# A nanobody against the helical face of FRC54_01050

How do you grip a surface where greasy side chains sit right beside carboxylates? Covering the nonpolar groups pays, but stripping water from a charge costs, unless something replaces it. That is the problem posed by our target, the UPF0122 protein FRC54_01050 from Lachnospiraceae.

Here is the target: MEEKVHDGLLFDFYGELLTDKQKKIFREYAFEDLSLSEMAGEFSMSRQGISEMIHRVSGLLRGYEEKLGLLAEYQRIEGLAKEIAESDDIGVCHRKAEEIMKQL

And here is the starting nanobody: QVQLQESGGGLVQAGGSLRLSCAASGSILLIYRRDWDRQAPGKQRELVATIILGFLTFYADSVKGRFTISRDNAKNTVYLQMNSLKPEDTAVYYCNARGSESKNERFSYWGQGTQVTVSS

Backbone model:
Amino acid sequence: MEEKVHDGLLFDFYGELLTDKQKKIFREYAFEDLSLSEMAGEFSMSRQGISEMIHRVSGLLRGYEEKLGLLAEYQRIEGLAKEIAESDDIGVCHRKAEEIMKQL
Amino acid sequence: QVQLQESGGGLVQAGGSLRLSCAASGSILLIYRRDWDRQAPGKQRELVATIILGFLTFYADSVKGRFTISRDNAKNTVYLQMNSLKPEDTAVYYCNARGSESKNERFSYWGQGTQVTVSS
């Protein structure tokens, strides 16, 4: 649920670093909700092979995020922007805007 | 809600250049990725260029070295500079914006598309 959305976000940030096959398998897993059996047939692989590839790709994406932190940086900026949009306190808005500027 | 408006398409001779623009409005601070895709008649839509967080770029092999994606933050606009155009670049070009409103929501919005026609 949240994990699958998180994986989709990681794919949006780092998916272009994957091979074409890895991208296609992961996209079908994360966005298209195909079953392992459907994917196994499409790629001429066993269901276990598809599952192993999905786990490998997830590990690659998480590894990129551990080193680069781009998704985490974006999510922190998103959170600050949301607090600004919901605040009636100009002091809070100024402080949060300054914090966003430091991330840029 | 994000709204995207493409412009800059048209007819150009092979070897020529065009610059496409994609202006964004609405929840623009939530956007982390802007793409240009294209779709030629009878073909599937394909990714042409990507810009992530305004600086990390990726290009399809078929356009690498000829096309450049860039962003003007002040105008909330992404550009695709297309040089050395070939007839096979003829397609409808679409811009896309991807973002997130929360850890549980990912969104994607498309523009209407702009026609690029490259004559020999």

Numbering runs sequentially along each chain, with no antibody scheme. Every structure and outcome you will hear about is computed, and none is confirmed by experiment. Each candidate is built on the running best and compared with it.

## Around the target's Asp12 and Glu16

We begin with R106K, which is predicted to destabilize the complex. The binder's Arg106, in CDR3, forms a salt bridge with the target's Asp12 and lies against its Leu9 and Phe31. The lysine variant cannot be placed reliably. Since the charge is preserved, arginine's reach and flat guanidinium group probably matter too.

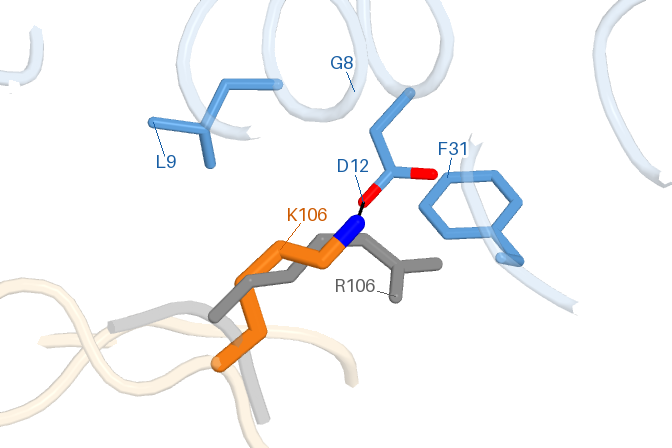
R106K beside the target's Gly8, Leu9, Asp12 and Phe31, with the old side chain gray, the new one orange and target residues blue. These views use one predicted model apiece and draw its polar contacts as dashes; the text goes by what most predictions agree on, which may be fewer bonds.

For Y32R, the predicted binding outcome is a large loss. In CDR1, Tyr32 nestles among the target's Leu9, Phe13 and Tyr74 and hydrogen-bonds to its Asp12. Arginine might pair with that acid, yet no convincing complex emerges. Presumably a charged chain suits these nonpolar neighbors poorly.

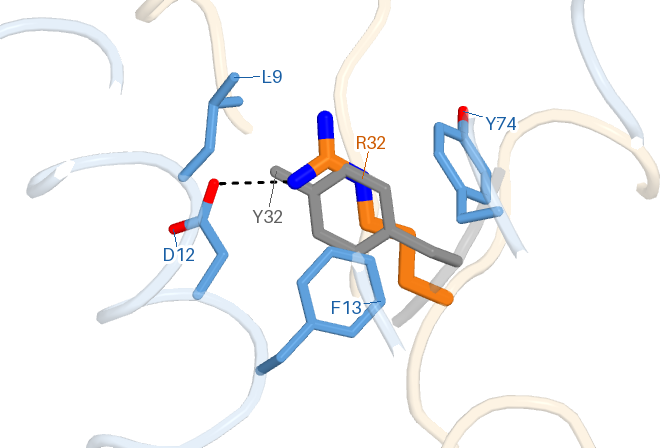
Y32R among the target's Leu9, Asp12, Phe13 and Tyr74.

Next, L56D, F58V and R106E together give a far lower expected affinity. In CDR2, Leu56 grazes the target's Phe13 and Leu70, and Phe58 rests on its Glu16. The variant has no dependable docking. Putting an acid where Arg106 meets the target's Asp12 looks unfavorable, but we cannot divide the blame.

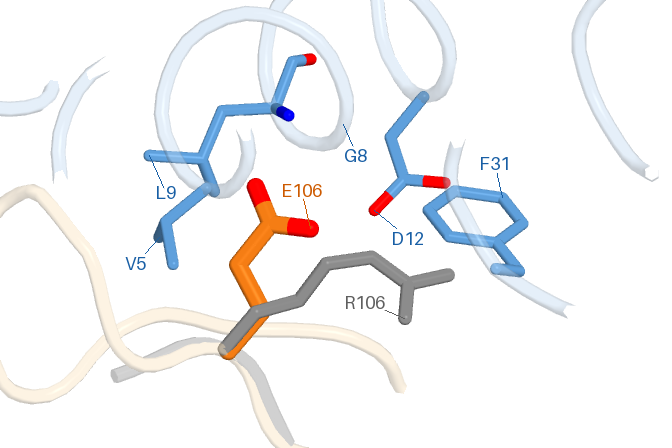
R106E, with the variant laid onto the earlier pose, near the target's Val5, Gly8, Leu9, Asp12 and Phe31.

Set F58R against the running best, and its modelled binding is far inferior. You might expect arginine to pair with the target's Glu16, but the binding mode becomes uncertain. The broad ring of Phe58 may offer packing that a flexible cation cannot.

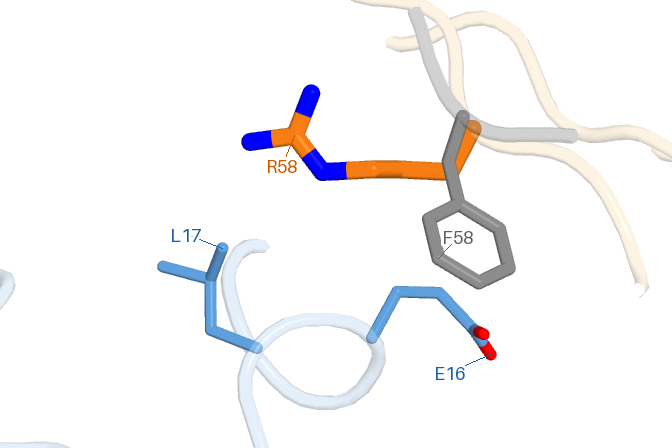
F58R beside the target's Glu16 and Leu17.

## The Phe13 and Tyr74 surface and its neighbors

The candidate carrying L30Y is predicted to bind more tightly. Like the leucine, this CDR1 tyrosine hydrogen-bonds through its backbone to the target's Tyr74 and leans on its Glu78. The partners are unchanged, so perhaps the larger ring simply covers more of the helix. L30Y joins the running best.

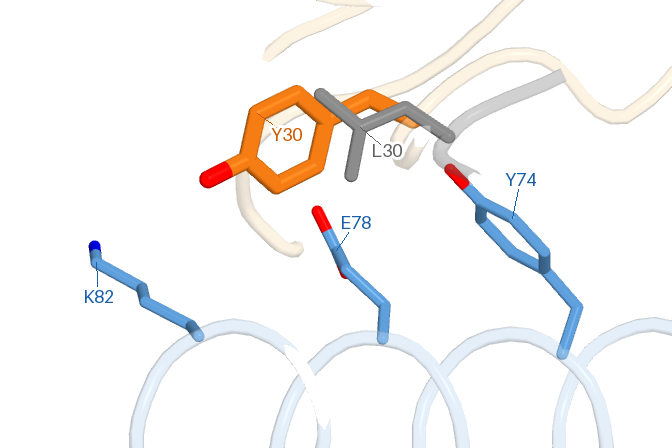
L30Y near the target's Tyr74, Glu78 and Lys82.

The swap I52V destabilizes the modelled complex. Ile52, in CDR2, presses against the target's Phe13, and with valine the nanobody's position is in doubt. Only one carbon is gone, which suggests that this contact needs isoleucine's full length.

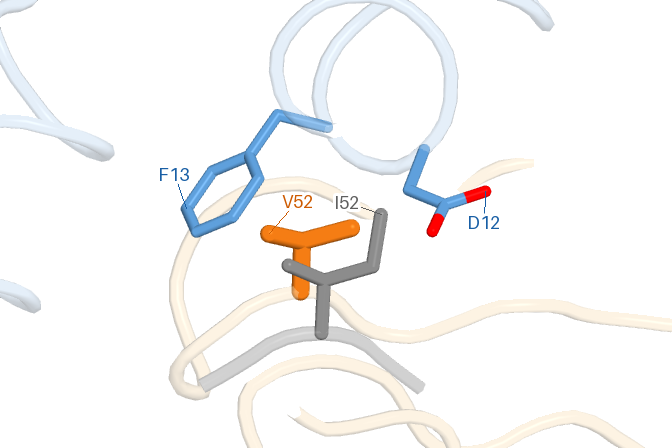
I52V beside the target's Asp12 and Phe13.

With Y32F, the computed outcome is roughly a wash. Phenylalanine keeps the packing against the target's Leu9, Asp12, Phe13 and Tyr74 but gives up the hydrogen bond, while the binder's Ser100 picks up a contact with the target's Leu9. Taken with the arginine result, this suggests the ring matters more than its hydroxyl. Tyrosine stays.

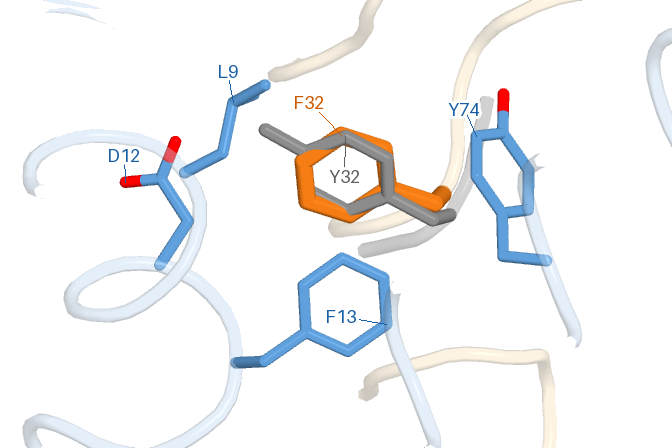
Y32F among the target's Leu9, Asp12, Phe13 and Tyr74.

For E105D, the predicted affinity is about the same. Glu105, in CDR3, only brushes the target's Val5, and aspartate brushes Val5 and Leu9. Neither acid engages much, which may be why length makes little difference. We keep glutamate.

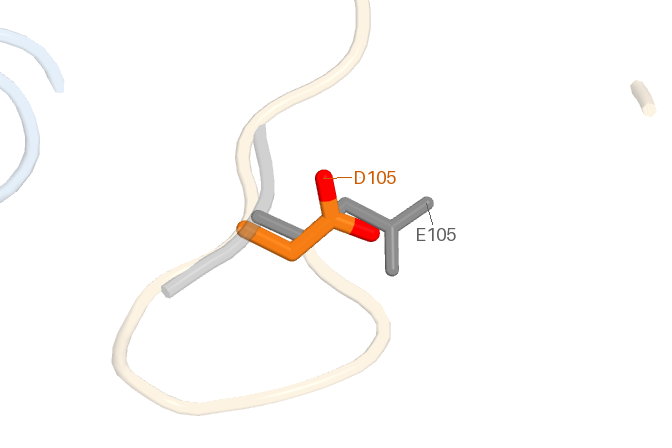
E105D, with no target residue close enough to draw.

Now compare R106Q, whose computed binding is far inferior. Glutamine can donate hydrogen bonds but cannot reproduce arginine's salt bridge to the target's Asp12, and the variant finds no trustworthy placement. Lysine's smaller setback suggests that charge does part of the job and shape the rest.

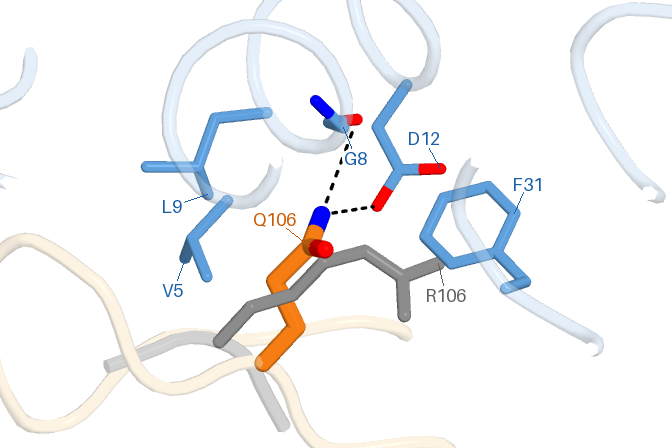
R106Q near the target's Val5, Gly8, Leu9, Asp12 and Phe31.

With L53M, the nanobody is expected to bind more tightly. Leu53, in CDR2, touches the target's Phe13, Leu70 and Tyr74, whereas methionine keeps just the two aromatics. Losing a partner hardly explains a gain, though a flexible, sulfur-bearing chain may fit those rings better. We carry L53M forward.

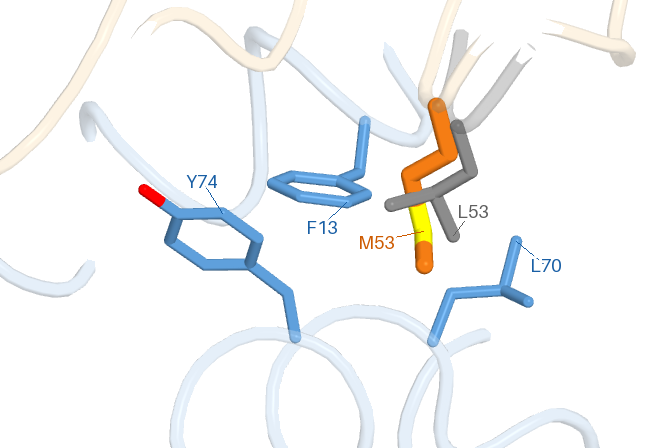
L53M beside the target's Phe13, Leu70 and Tyr74.

## CDR3 and the loops alongside it

The combination Y30F, S100V and K103P strongly destabilizes the predicted complex. Beforehand, Tyr30 and Ser100 both make backbone hydrogen bonds to the target's Tyr74, and Lys103 lies against its Gln75. Afterward, there is no credible arrangement to inspect. Valine or proline could distort CDR3, but no swap is tested alone.

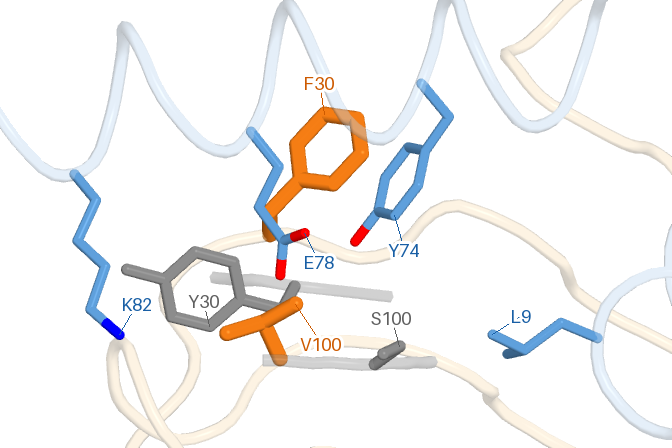
Y30F and S100V, with the variant laid onto the earlier pose, near the target's Leu9, Tyr74, Glu78 and Lys82.

For M53H, S100K and E101R together, the modelled outcome is a heavy loss. A polar ring replaces the methionine against the target's Phe13 and Tyr74. Cations replace Ser100, bonded to that same tyrosine, and Glu101, which skims the target's Glu78 and Lys82. The docking is unresolved, and any of these swaps could be responsible.

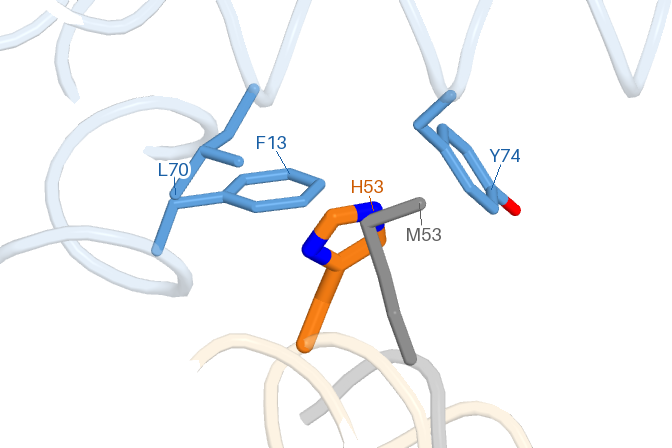
M53H beside the target's Phe13, Leu70 and Tyr74.

With F107Y, the expected affinity is lower. Neither ring at this CDR3 position makes lasting contact with the target, so the contacts offer no explanation.

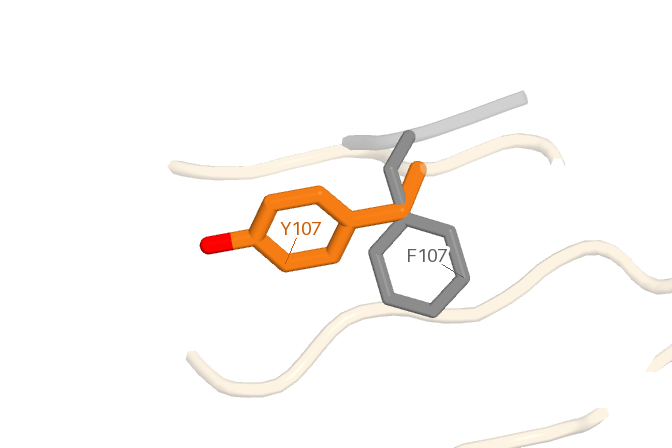
F107Y, with no target residue close enough to draw.

Against the running best, L56K shows inferior predicted binding. Leu56 lightly touches the target's Leu70, while lysine holds no stable contact, and the binder's Arg33 stops packing on the target's Asp12. This edge may prefer a nonpolar residue, which would also fit the earlier candidate carrying aspartate here.

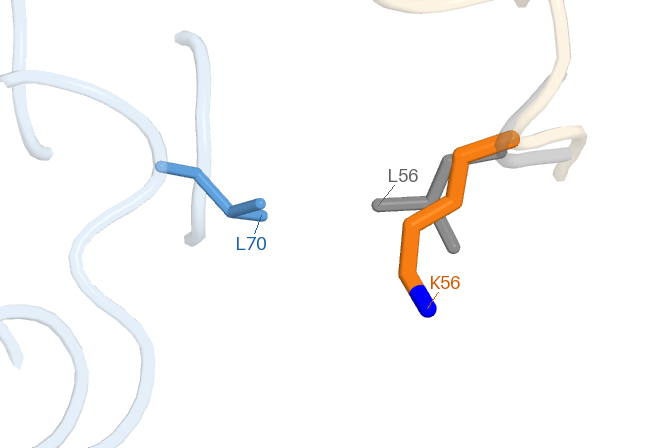
L56K near the target's Leu70.

The S102H candidate is computed to bind about as tightly. Ser102, in CDR3, has a backbone hydrogen bond to the target's Glu78, whereas histidine merely grazes Glu78 and Lys82. The binder's Leu29 gains contact with the target's Ala81, and its Arg33 stops packing on Asp12. These shifts may cancel, and serine stays.

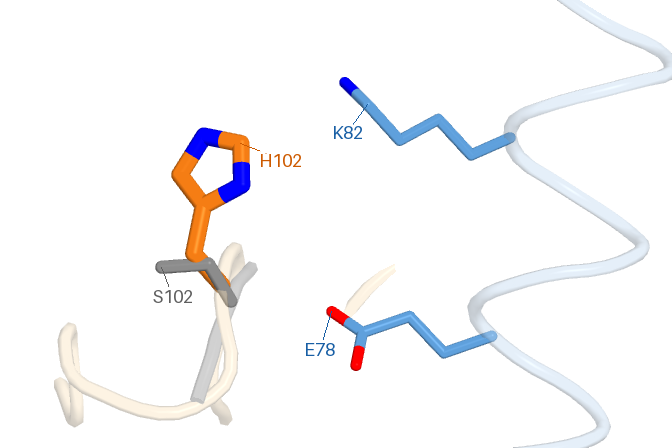
S102H near the target's Glu78 and Lys82.

Together, R98K, E105P and F107Y are predicted to stabilize the complex. Lys98 still packs on the target's Asp12, without arginine's salt bridge. Pro105 settles onto the target's Val5, which glutamate only brushed, and Tyr107 has no steady partner. In CDR1, Leu29 gains the target's Ala81 and Ile100, and Tyr30 also reaches Ala81, while Arg33 loses its salt bridge to the target's Glu16.

Proline may stiffen the loop while supplying nonpolar surface. Because F107Y alone scores as a setback, the benefit probably involves the other swaps, but we cannot separate them. All three enter the running best.

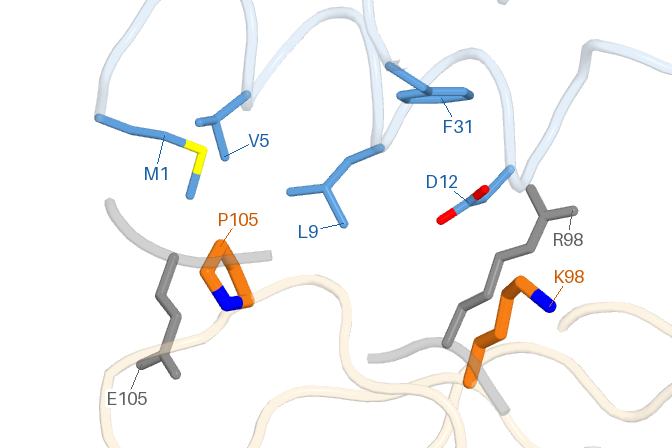
R98K and E105P near the target's Met1, Val5, Leu9, Asp12 and Phe31.

For M53R, the predicted outcome is a large loss. Met53 now lies against the target's Phe13, Glu73 and Tyr74. Arginine keeps both aromatics, forms a salt bridge with Glu73 and hydrogen-bonds to the backbone of the target's Leu70. The binder's Arg33 even regains its bridge to Glu16. These new bonds don't explain the result, but perhaps they fail to repay the cost of drawing a charge out of water and onto nonpolar rings.

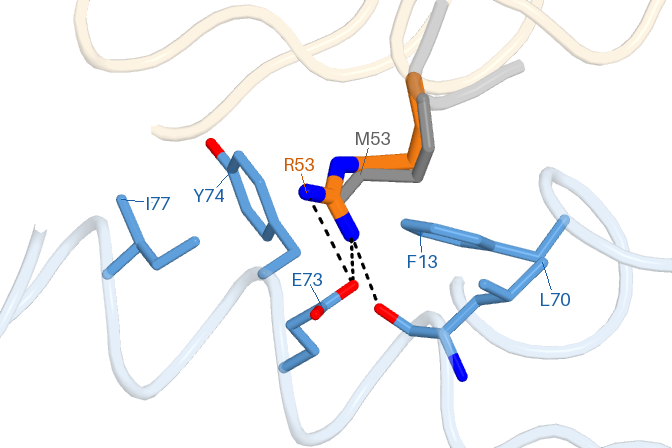
M53R among the target's Phe13, Leu70, Glu73, Tyr74 and Ile77.

## What this target asks of a binder

The best design overall carries L30Y, L53M, R98K, E105P and F107Y. Its predicted binding is far better than the starting nanobody's, with moderate confidence in the modelled interface.

Here is its sequence: QVQLQESGGGLVQAGGSLRLSCAASGSILYIYRRDWDRQAPGKQRELVATIIMGFLTFYADSVKGRFTISRDNAKNTVYLQMNSLKPEDTAVYYCNAKGSESKNPRYSYWGQGTQVTVSS

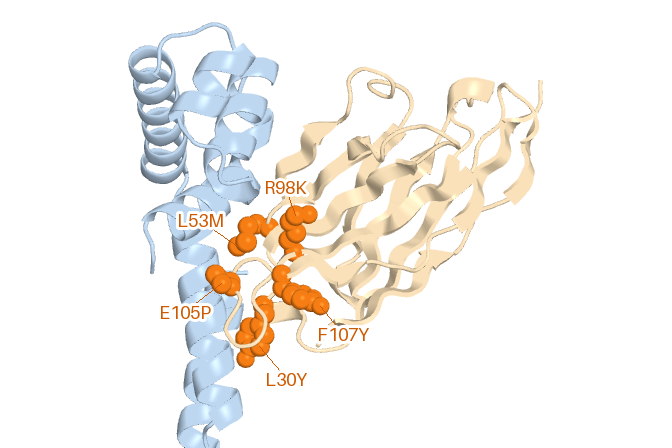
The whole final complex, with the target pale blue, the binder pale orange and side chains that differ from the start as orange spheres.

So what do the predictions favor? At the target's Asp12, they favor arginine at binder position 106, where it bridges the acid and packs on the target's Leu9 and Phe31. Across the target's Phe13 and Tyr74, they favor nonpolar cover: an aromatic ring at 32, isoleucine at 52 and methionine at 53. On either side, they favor the binder's Tyr30 along the target's Glu78 and its Phe58 over Glu16. Lys98 and Pro105 are supported only as a package with Tyr107, while His102 and Asp105 make little difference.

The predictions discourage shortening Ile52, replacing Arg106, or putting positive charge at binder positions 32, 53, 56 or 58. A nearby acid is not reason enough to add a cation: where an uncharged side chain already packs against this target, the modelled preference is to keep it uncharged.